Designing a minibinder against an Ignavibacteria PPM-type phosphatase domain

The target was a PPM-type phosphatase domain-containing protein from unclassified Ignavibacteria.

Target sequence: MRLTYRQFNHIGLKRLNNEDAAGIVEIDKGLLSVVCDGLGGSKAGDIASKTAVESIIASFSSSDTHDYIEKIRSAVMHANKTIFDRAINNSLLSGMATTVEVLFLKDYTAYWAHIGDSRIYILKNRKLKLLTKDHSLVQRLVDEGYLTLKEAENHPNKNIIMRALGDNLNVEIDLSKMKILPEDENLFFICSDGITTVMNNAEIEMILSSNPDNLQAIENEIAAVVTQRGAPDNYTFILIKVE

Starting minibinder sequence: VLYRRDSGGYRLSVTEDENGSQRLTVTDEDTGATLTLTLDPDDFDDDDFLRGLPRKLQFSSNGLDSAEFNRLMRRALRAFYDYLFRLRRRRRRR

Co-folded model of the target and the binder:
């Protein structure tokens, strides 16, 4: 399995602080990717997201297990405890929290964890699939049959989330895995809501499909579109091509 | 008290008045801060009421900053909508 990847993180044009954090590490003959969107709009959010990225990578790297779902779960739970404990021991960090996306790619298998409203997509044979379900108010209303997906995209409360890392000692984590077929064209896209606030899934699919072998061109086009649309929030993404 | 649930560092309690209106109170056990929502009998079957953040949501706190408020809001919204949808499914089966 051959992996090529790019990471992009930008404060945006309207925010005074960058509360997004991301990391990529090659480990155990695979690739671990983490994206976190810090919550709270203060220095506390920045610390939460950076703590989550650092703790997840460190915990994953130090573990001996090859049960990668459990390895990811344990790393995320440890990061949750670290953030929670820091918040209760330092009043300046009280209430800090973050979203988390973890993706581990090894041996044509993708393993991921998800909390919040950042997202993991796969472009498979030029067709975009969202692998995560937002832990948001509007997604809950869609699930219960009160909104369509289209209505949720334009909903005035679309940015309200209902689950974050660090909120309490016991966090629910969405954990999944899937097989990747070597004969397929596979491109993973992990992003914070700074992307999805200004770009819908059809636009993301079109950009990712236009130059699937040139990740720099994809990165440049995404950043250009977000900037053209005012870059109202911090925005972060990771691109990973599986060959 | 019609309903009480302690979970995840919060407490949800529900009380009802003589008109059938319910008061849902979510308390953050770490801070004592509360969010309150009042549901009138007609709200249970009103799809437009359920489509968004309830206007009847009331907040009280002991000087929480914006990060602590947002954490309380996330916990409270989860508890509120878990209860509302459980209640709505029960009423529709009748």
């Amino acid at each position: 399995m051959r992996l090529t990847y790019r990471q992009f993180n930008h404060i945006g044009l309207k925010r005074l602080n960058n509360e997004d954090a991301a990391g990529i590490v090659e480990i155990d003959k695979g690739l671990l990717s983490v994206v976190c969107d810090g919550l709270g709009g203060s220095k506390a959010g920045d610390i939460a997201s950076k703590t989550a990225v650092e703790s997840i990578i460190a915990s994953f790297s130090s573990s001996d297990t090859h049960d990668y779902i459990e390895k990811i779960r344990s790393a995320v739970m440890h990061a949750n405890k670290t953030i929670f404990d820091r918040a209760i021991n330092n009043s300046l960090l009280s209430g800090m929290a973050t979203t988390v996306e973890v993706l581990f790619l090894k041996d044509y298998t993708a393993y991921w964890a998800h909390i919040g409203d950042s997202r993991i997509y796969i472009l498979k044979n030029r067709k975009l699939k969202l692998l995560t379900k937002d832990h948001s108010l509007v997604q809950r209303l869609v699930d219960e049959g009160y909104l369509t997906l289209k209505e949720a995209e334009n909903h005035p409360n679309k940015n309200i989330i209902m689950r974050a890392l660090g909120d309490n000692l016991n966090v629910e984590i969405d954990l999944s895995k899937m097989k990747i077929l070597p004969e397929d064209e596979n491109l993973f896209f992990i992003c914070s809501d700074g992307i999805t606030t200004v770009m819908n899934n059809a636009e993301i699919e079109m950009i990712l499909s236009s130059n699937p072998d040139n990740l720099q061109a994809i990165e440049n086009e995404i950043a250009a579109v977000v900037t053209q649309r005012g870059a109202p929030d911090n925005y972060t993404f990771i691109l990973i091509k599986v060959e | 008290v019609l309903y009480r649930r302690d979970s995840g560092g919060y407490r949800l309690s529900v009380t009802e008045d003589e008109n059938g209106s319910q008061r849902l109170t979510v308390t953050d056990e770490d801070t004592g801060a509360t969010l309150t929502l009042t549901l009138d009998p007609d709200d249970f079957d009103d799809d437009d009421f359920l489509r968004g953040l309830p206007r009847k949501l009331q907040f009280s706190s002991n000087g929480l900053d914006s990060a602590e408020f947002n954490r309380l809001m996330r916990r409270a919204l989860r508890a509120f909508y878990d209860y509302l949808f459980r209640l709505r499914r029960r009423r529709r089966r009748r």

All structures and binding outcomes here were computed predictions, and none was checked by experiment.

1. We begin with binder mutations Arg74 to Ala and Phe85 to Tyr. Their predicted effect on binding was a large reduction relative to the template, our best design so far and at this point the starting sequence. Both sat in the binder's third helix, where Arg74 had lain against target Ile161, Met162 and Ala164 and formed a salt bridge with Asp167, while Phe85 had rested on target Arg140, Glu144 and Tyr146. Alanine has neither arginine's reach nor its charge, but the variant could not be placed reliably, and either mutation could have been responsible.

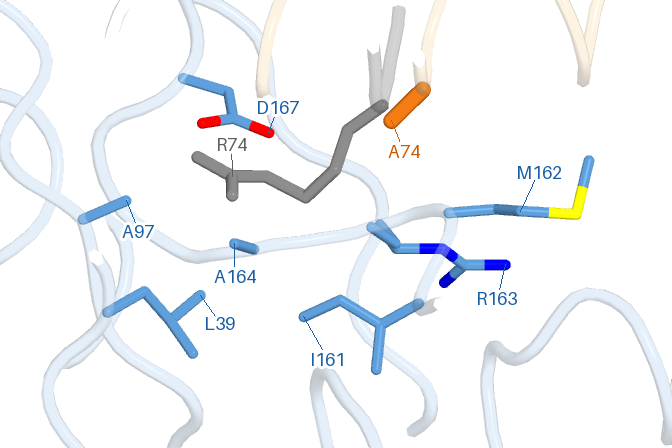
Arg74 to Ala, overlaid on the template's pose near target Ile161, Met162, Ala164 and Asp167, with the old side chain gray, the new one orange and target residues blue. Dashes in these pictures mark polar contacts in a single prediction; some don't hold up in repeat predictions, and the text doesn't count them.

2. Next came Leu50 to Ile, Arg74 to Ile and Phe85 to Asn. Here the mutations sharply lowered predicted binding, and no dependable pose emerged. Leu50, in the binder's second helix, had shared target Tyr146 with Phe85. Asparagine offers little nonpolar surface to such a ring, and isoleucine at 74 cannot pair with target Asp167, so there were several plausible causes.

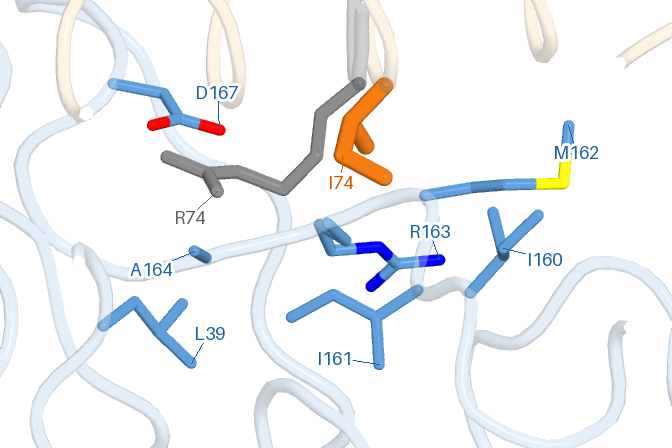
Arg74 to Ile, overlaid on the template's pose near target Ile161, Met162 and Asp167.

3. The variant with Leu50 to Lys and Phe85 to Trp was set against the template, and its predicted binding was far inferior. These mutations put a charge and a larger ring at two positions that had touched target Tyr146. Either might have disturbed that packing, though the pose was too uncertain to tell.

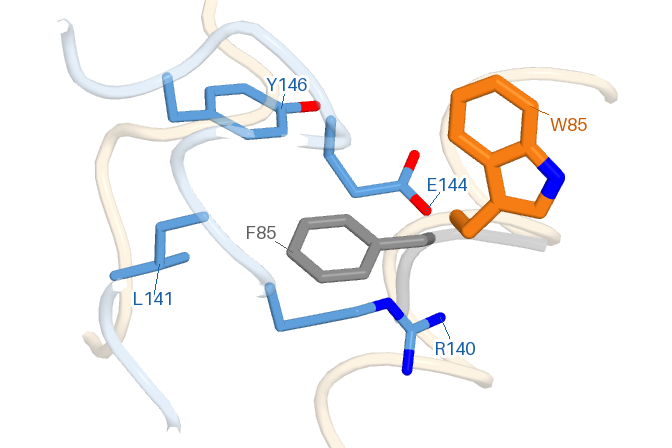
Phe85 to Trp, overlaid on the template's pose near target Arg140, Glu144 and Tyr146.

4. For Gly8 to Asp, Arg51 to Ala and Tyr81 to Leu, predicted binding was about steady, so the template stayed. Arg51, in the second helix, had touched target Tyr146 and Leu147, hydrogen-bonded to the Tyr146 backbone and paired with Glu151. Alanine kept only a backbone hydrogen bond to target His155. Meanwhile Asp8, in a binder loop, gained a hydrogen bond to target Asn170, and Leu81, in the third helix, held target Leu137 and Met162 while trading Leu141 for Arg140. Gains may have offset losses.

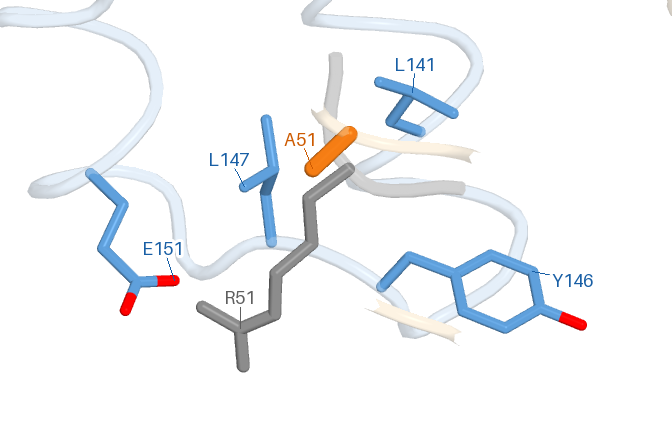
Arg51 to Ala, with target Tyr146, Leu147 and Glu151.

5. Against the target, the variant with Asp30 to Ile and Arg89 to Gln was predicted to perform on par with the template, and was set aside. Ile30 turned a glancing loop contact with target Phe84 into nonpolar packing. Gln89, in the third helix, gave up arginine's salt bridge to target Glu144, which suggested that this pairing could be spared, at least alongside the new contact.

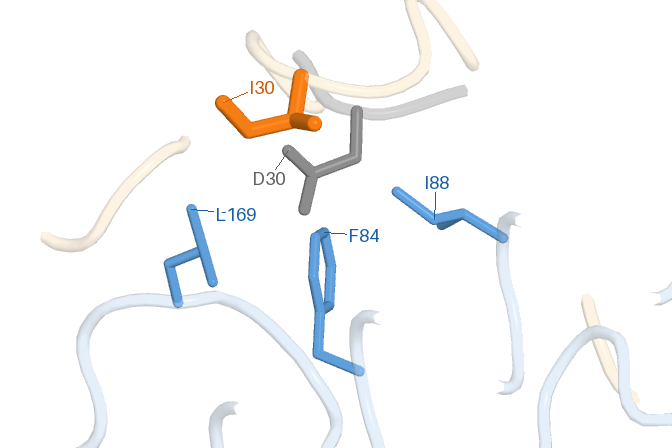
Asp30 to Ile, with the old binder overlaid on the new pose near target Phe84, Ile88 and Leu169.

6. The sequence containing Arg88 to Met and Arg89 to Ile was predicted to bind much more loosely, with no trustworthy placement. Arg88 had leaned on target Tyr146 and hydrogen-bonded to it, and Arg89 had paired with target Glu144. Since the previous variant coped without Arg89, suspicion fell on losing Arg88 or on setting two nonpolar side chains near a negative charge.

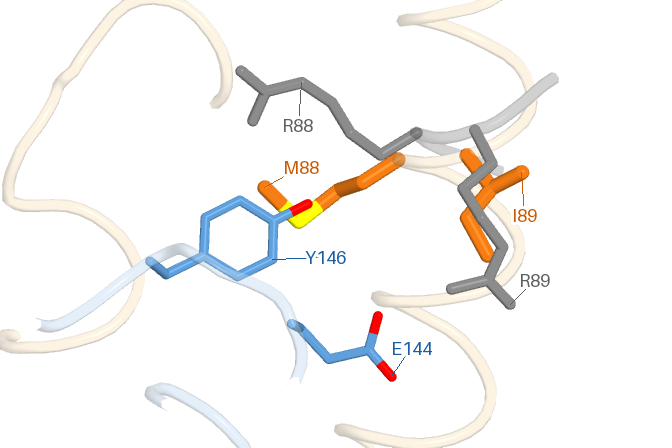
Arg88 to Met and Arg89 to Ile, with target Glu144 and Tyr146.

7. The predicted effect of Arg51 to Glu, Arg78 to Lys and Phe85 to Leu was roughly neutral, and the template was retained. Glu51 replaced arginine's contacts with packing and a hydrogen bond at target His155. Lys78, in the third helix, lost a salt bridge to target Glu172 but also avoided the like charge of target Arg163. Leu85 touched the same target residues as phenylalanine, so a ring seemed unnecessary there.

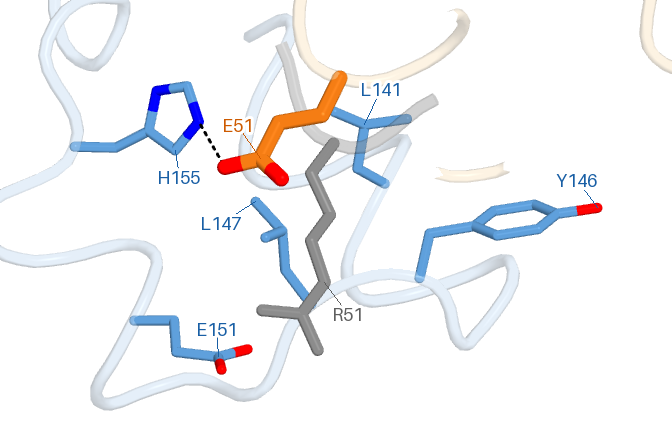
Arg51 to Glu, with target Tyr146, Leu147, Glu151 and His155.

8. We then had Arg71 to His, Tyr81 to Ile and Asp82 to Val. Here predicted binding fell steeply, leaving no reliable pose. Arg71 had reached target Gly95 and Asp167, Tyr81 had covered target Leu137, Leu141 and Met162, and Asp82 had formed a salt bridge with target Arg140. Beyond disturbing those contacts, the beta-branched isoleucine and valine may have weakened the third helix.

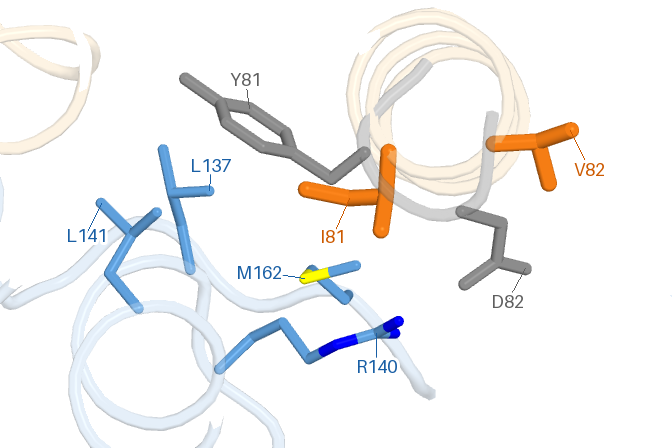
Tyr81 to Ile and Asp82 to Val, with target Leu137, Arg140, Leu141 and Met162.

9. The variant with Asp43 to Gln, Arg51 to Ala and Leu53 to Ile was compared with the template, and its predicted binding was about the same, so it was not kept. Position 43, in the first helix, stayed clear of the target, and position 53, in the second, lost faint contacts with target Asn157 and Ile160. Ala51 made only a backbone hydrogen bond to target Asn157. Again, the arginine appeared dispensable.

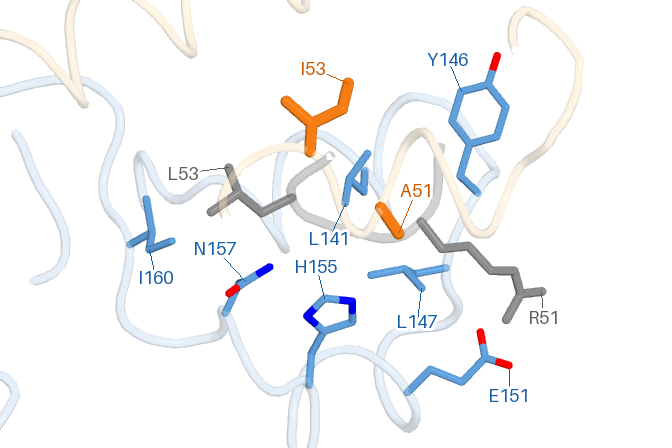
Arg51 to Ala and Leu53 to Ile, with target Tyr146, Glu151, Asn157 and Ile160.

10. For Leu50 to Met and Leu84 to Ile, predicted binding was higher, and this variant became the template. Flexible, nonpolar Met50 lay against target Tyr146 as leucine had, while position 84, in the third helix, made no lasting contact before or after. Elsewhere, binder Gly52 gained a backbone hydrogen bond to target Asn157 and Arg78 settled onto target Met162, but Asp47's packing and Arg88's hydrogen bond at target Tyr146 disappeared. The contacts did not clearly explain the gain.

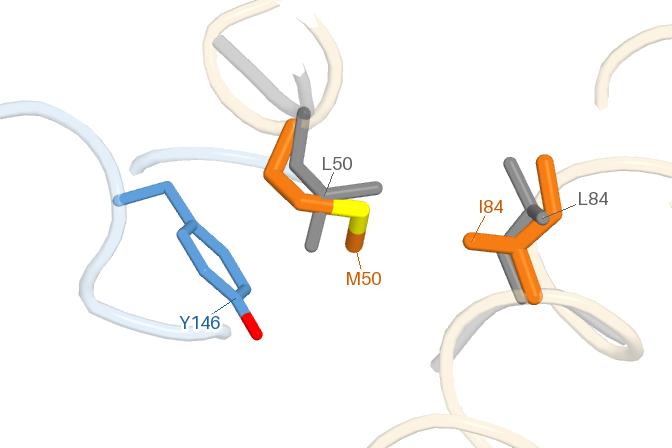
Leu50 to Met and Leu84 to Ile, with target Tyr146.

11. Against the target, the variant with Arg51 to Val, Leu53 to Thr and Glu68 to Thr was predicted to perform far worse than the template, and its pose was unresolved. Glu68, in the third helix, had hydrogen-bonded to target Ser94, and Leu53 had only brushed the target. Because alanine had been tolerated at 51, losing that arginine seemed an insufficient explanation. Three new beta-branched residues in helices, or threonine's shorter reach at 68, were likelier causes.

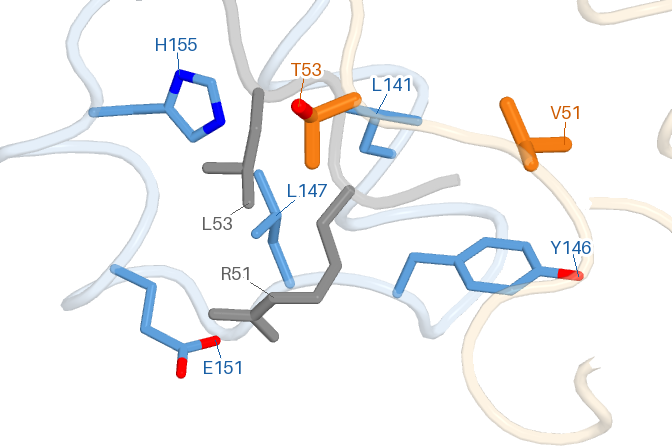
Arg51 to Val and Leu53 to Thr, overlaid on the template's pose near target Tyr146, Leu147 and His155.

12. The sequence containing Leu53 to Glu and Tyr81 to Gly was predicted to bind far more loosely. Glu53 made no lasting contact, and Gly81, lacking a side chain, gave up target Leu137 and Leu141. The binder shifted, bringing its Phe59 onto target Leu137 and Met73 onto Ile160, while Arg51 lost its side-chain contacts. Uncovering the hydrophobic patch plausibly contributed, as might glycine's poor fit in a helix.

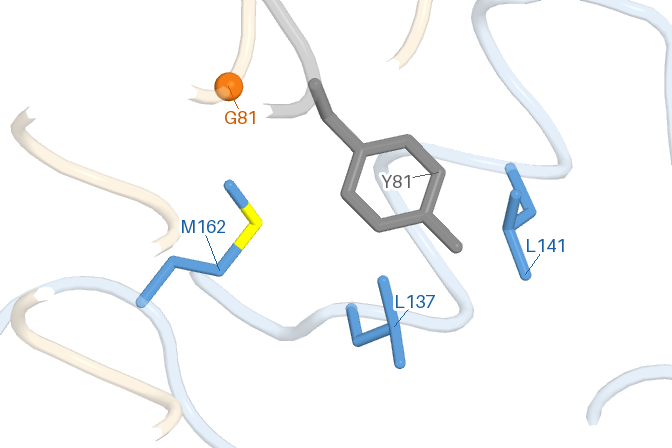
Tyr81 to Gly, with target Leu137, Leu141 and Met162.

13. The predicted effect of Gly8 to Asp and Asp47 to Pro was an improvement, and both were carried forward. Where glycine had merely grazed the target, Asp8 nestled against target Asn168, Leu169 and Asn170, hydrogen-bonding to the last through both its backbone and side chain. Pro47, in the second helix, made no lasting contact, though binder Leu53 now engaged target Leu137, Asn157 and Ile160. Asp8 had also appeared in the neutral variant 4, so it could not take sole credit.

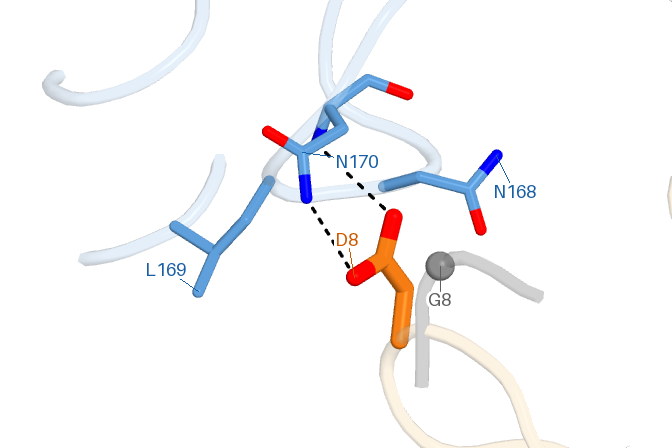
Gly8 to Asp, with target Asn168, Leu169 and Asn170.

14. Asp8 to Glu came with Arg78 to Gln. Here the mutations lowered predicted binding. Glu8 kept the charge but lost the hydrogen bonds to target Asn170, perhaps because it was too long. Gln78 lost the salt bridge to target Glu172 and most of the contact with Met162. Lysine had dropped that bridge in variant 7 without a net penalty, which pointed tentatively to position 8.

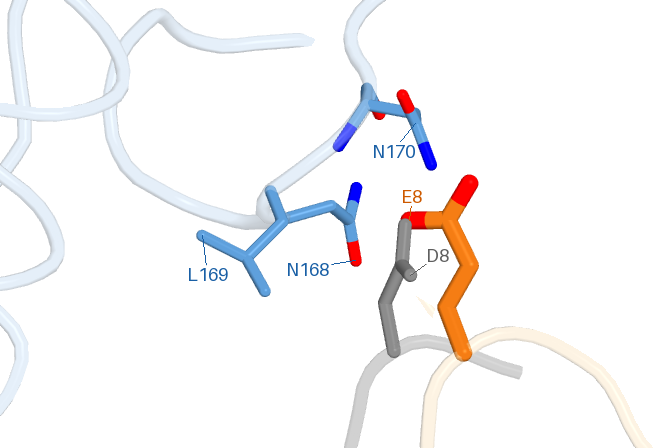
Asp8 to Glu, with target Asn168, Leu169 and Asn170.

15. The variant with Arg74 to Met and Arg75 to Lys was set against the template, and its predicted binding was greatly inferior, with no credible pose. Methionine could imitate Arg74's nonpolar stem but not its salt bridge to target Asp167. Lysine kept the charge at 75 but lacked the guanidinium group of arginine, which had hydrogen-bonded to target Asn168 and the Asp167 backbone.

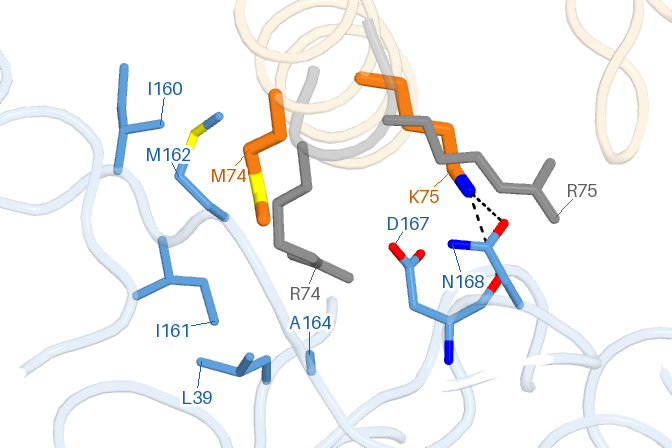
Arg74 to Met and Arg75 to Lys, with target Ile161, Met162, Asp167 and Asn168.

16. For Arg51 to Gln, Leu53 to Ile and Ser66 to Asp, predicted binding was higher, giving us a new template. Gln51 surrendered the salt bridge to target Glu151 but fitted against Leu141, Leu147 and His155, hydrogen-bonding to His155 and, through its backbone, to Asn157. Ile53 lost leucine's contacts, and Asp66, in the third helix, lost a hydrogen bond to the target Gly40 backbone. However, binder Phe44 and Pro47 now met target Tyr146, and Pro54 met target Leu137, so a reseated second helix may have outweighed the losses.

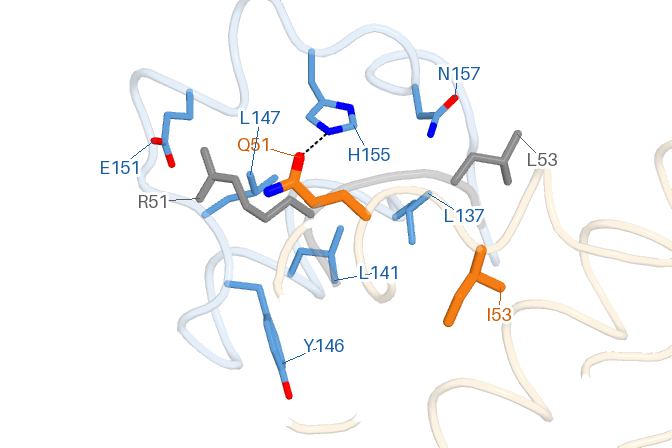
Arg51 to Gln and Leu53 to Ile, with target Leu141, Leu147, His155 and Asn157.

17. Against the target, the variant with Arg55 to Glu, Glu68 to Gln and Tyr81 to Leu was predicted to perform better than the template, and was adopted. Glu55, in the second helix, formed a hydrogen bond to target Asn157, where arginine had made no lasting contact. Gln68 preserved the hydrogen bond and packing at target Ser94 without a charge. Leu81 kept target Met162 and exchanged Leu137 and Leu141 for Arg140. The new hydrogen bond was a plausible contributor, though no mutation was isolated.

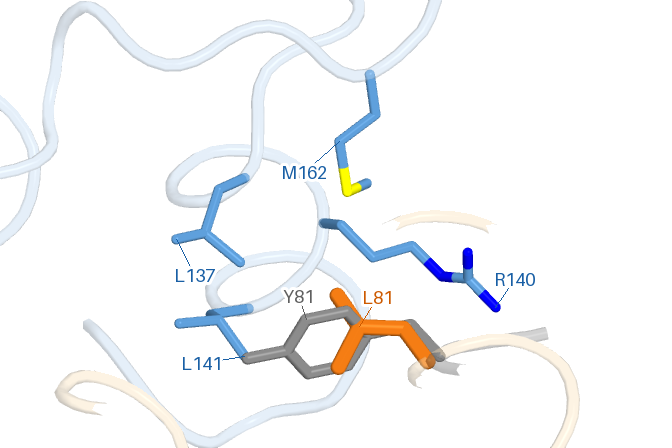
Tyr81 to Leu, with target Leu137, Arg140, Leu141 and Met162.

That variant was the best overall, with a confidently modelled interface and predicted binding far better than the starting design's.

Final minibinder sequence: VLYRRDSDGYRLSVTEDENGSQRLTVTDEDTGATLTLTLDPDDFDDPDFMQGIPEKLQFSSNGLDDAQFNRLMRRALRAFLDYIFRLRRRRRRR

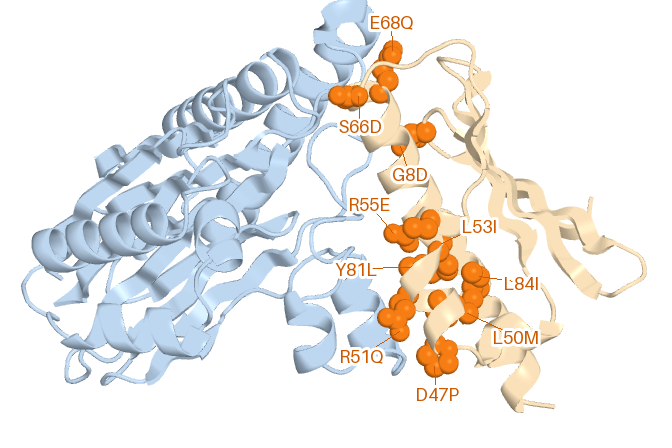
The final complex, with the target pale blue, the binder pale orange and side chains that differ from the start as orange spheres.

So what did this target want? The predictions favored a third helix with Arg71, Arg74 and Arg75 facing the target loop around Asp167, Asp82 pairing with target Arg140, and Arg88 beside target Glu144 and Tyr146. They favored moderately sized nonpolar side chains too: leucine at binder position 81 on target Met162, and methionine at 50 with phenylalanine or leucine at 85 on target Tyr146. Around these, they favored polar groups of suitable reach, with Asp8 at target Asn170, Gln51 at His155, Glu55 at Asn157 and Gln68 at Ser94.

The predictions argued against replacing Arg74, removing both Arg88 and Arg89, placing glycine at 81, and introducing several beta-branched residues into the contacting helices. Since mutations always came in groups, these preferences remained inferences about individual positions.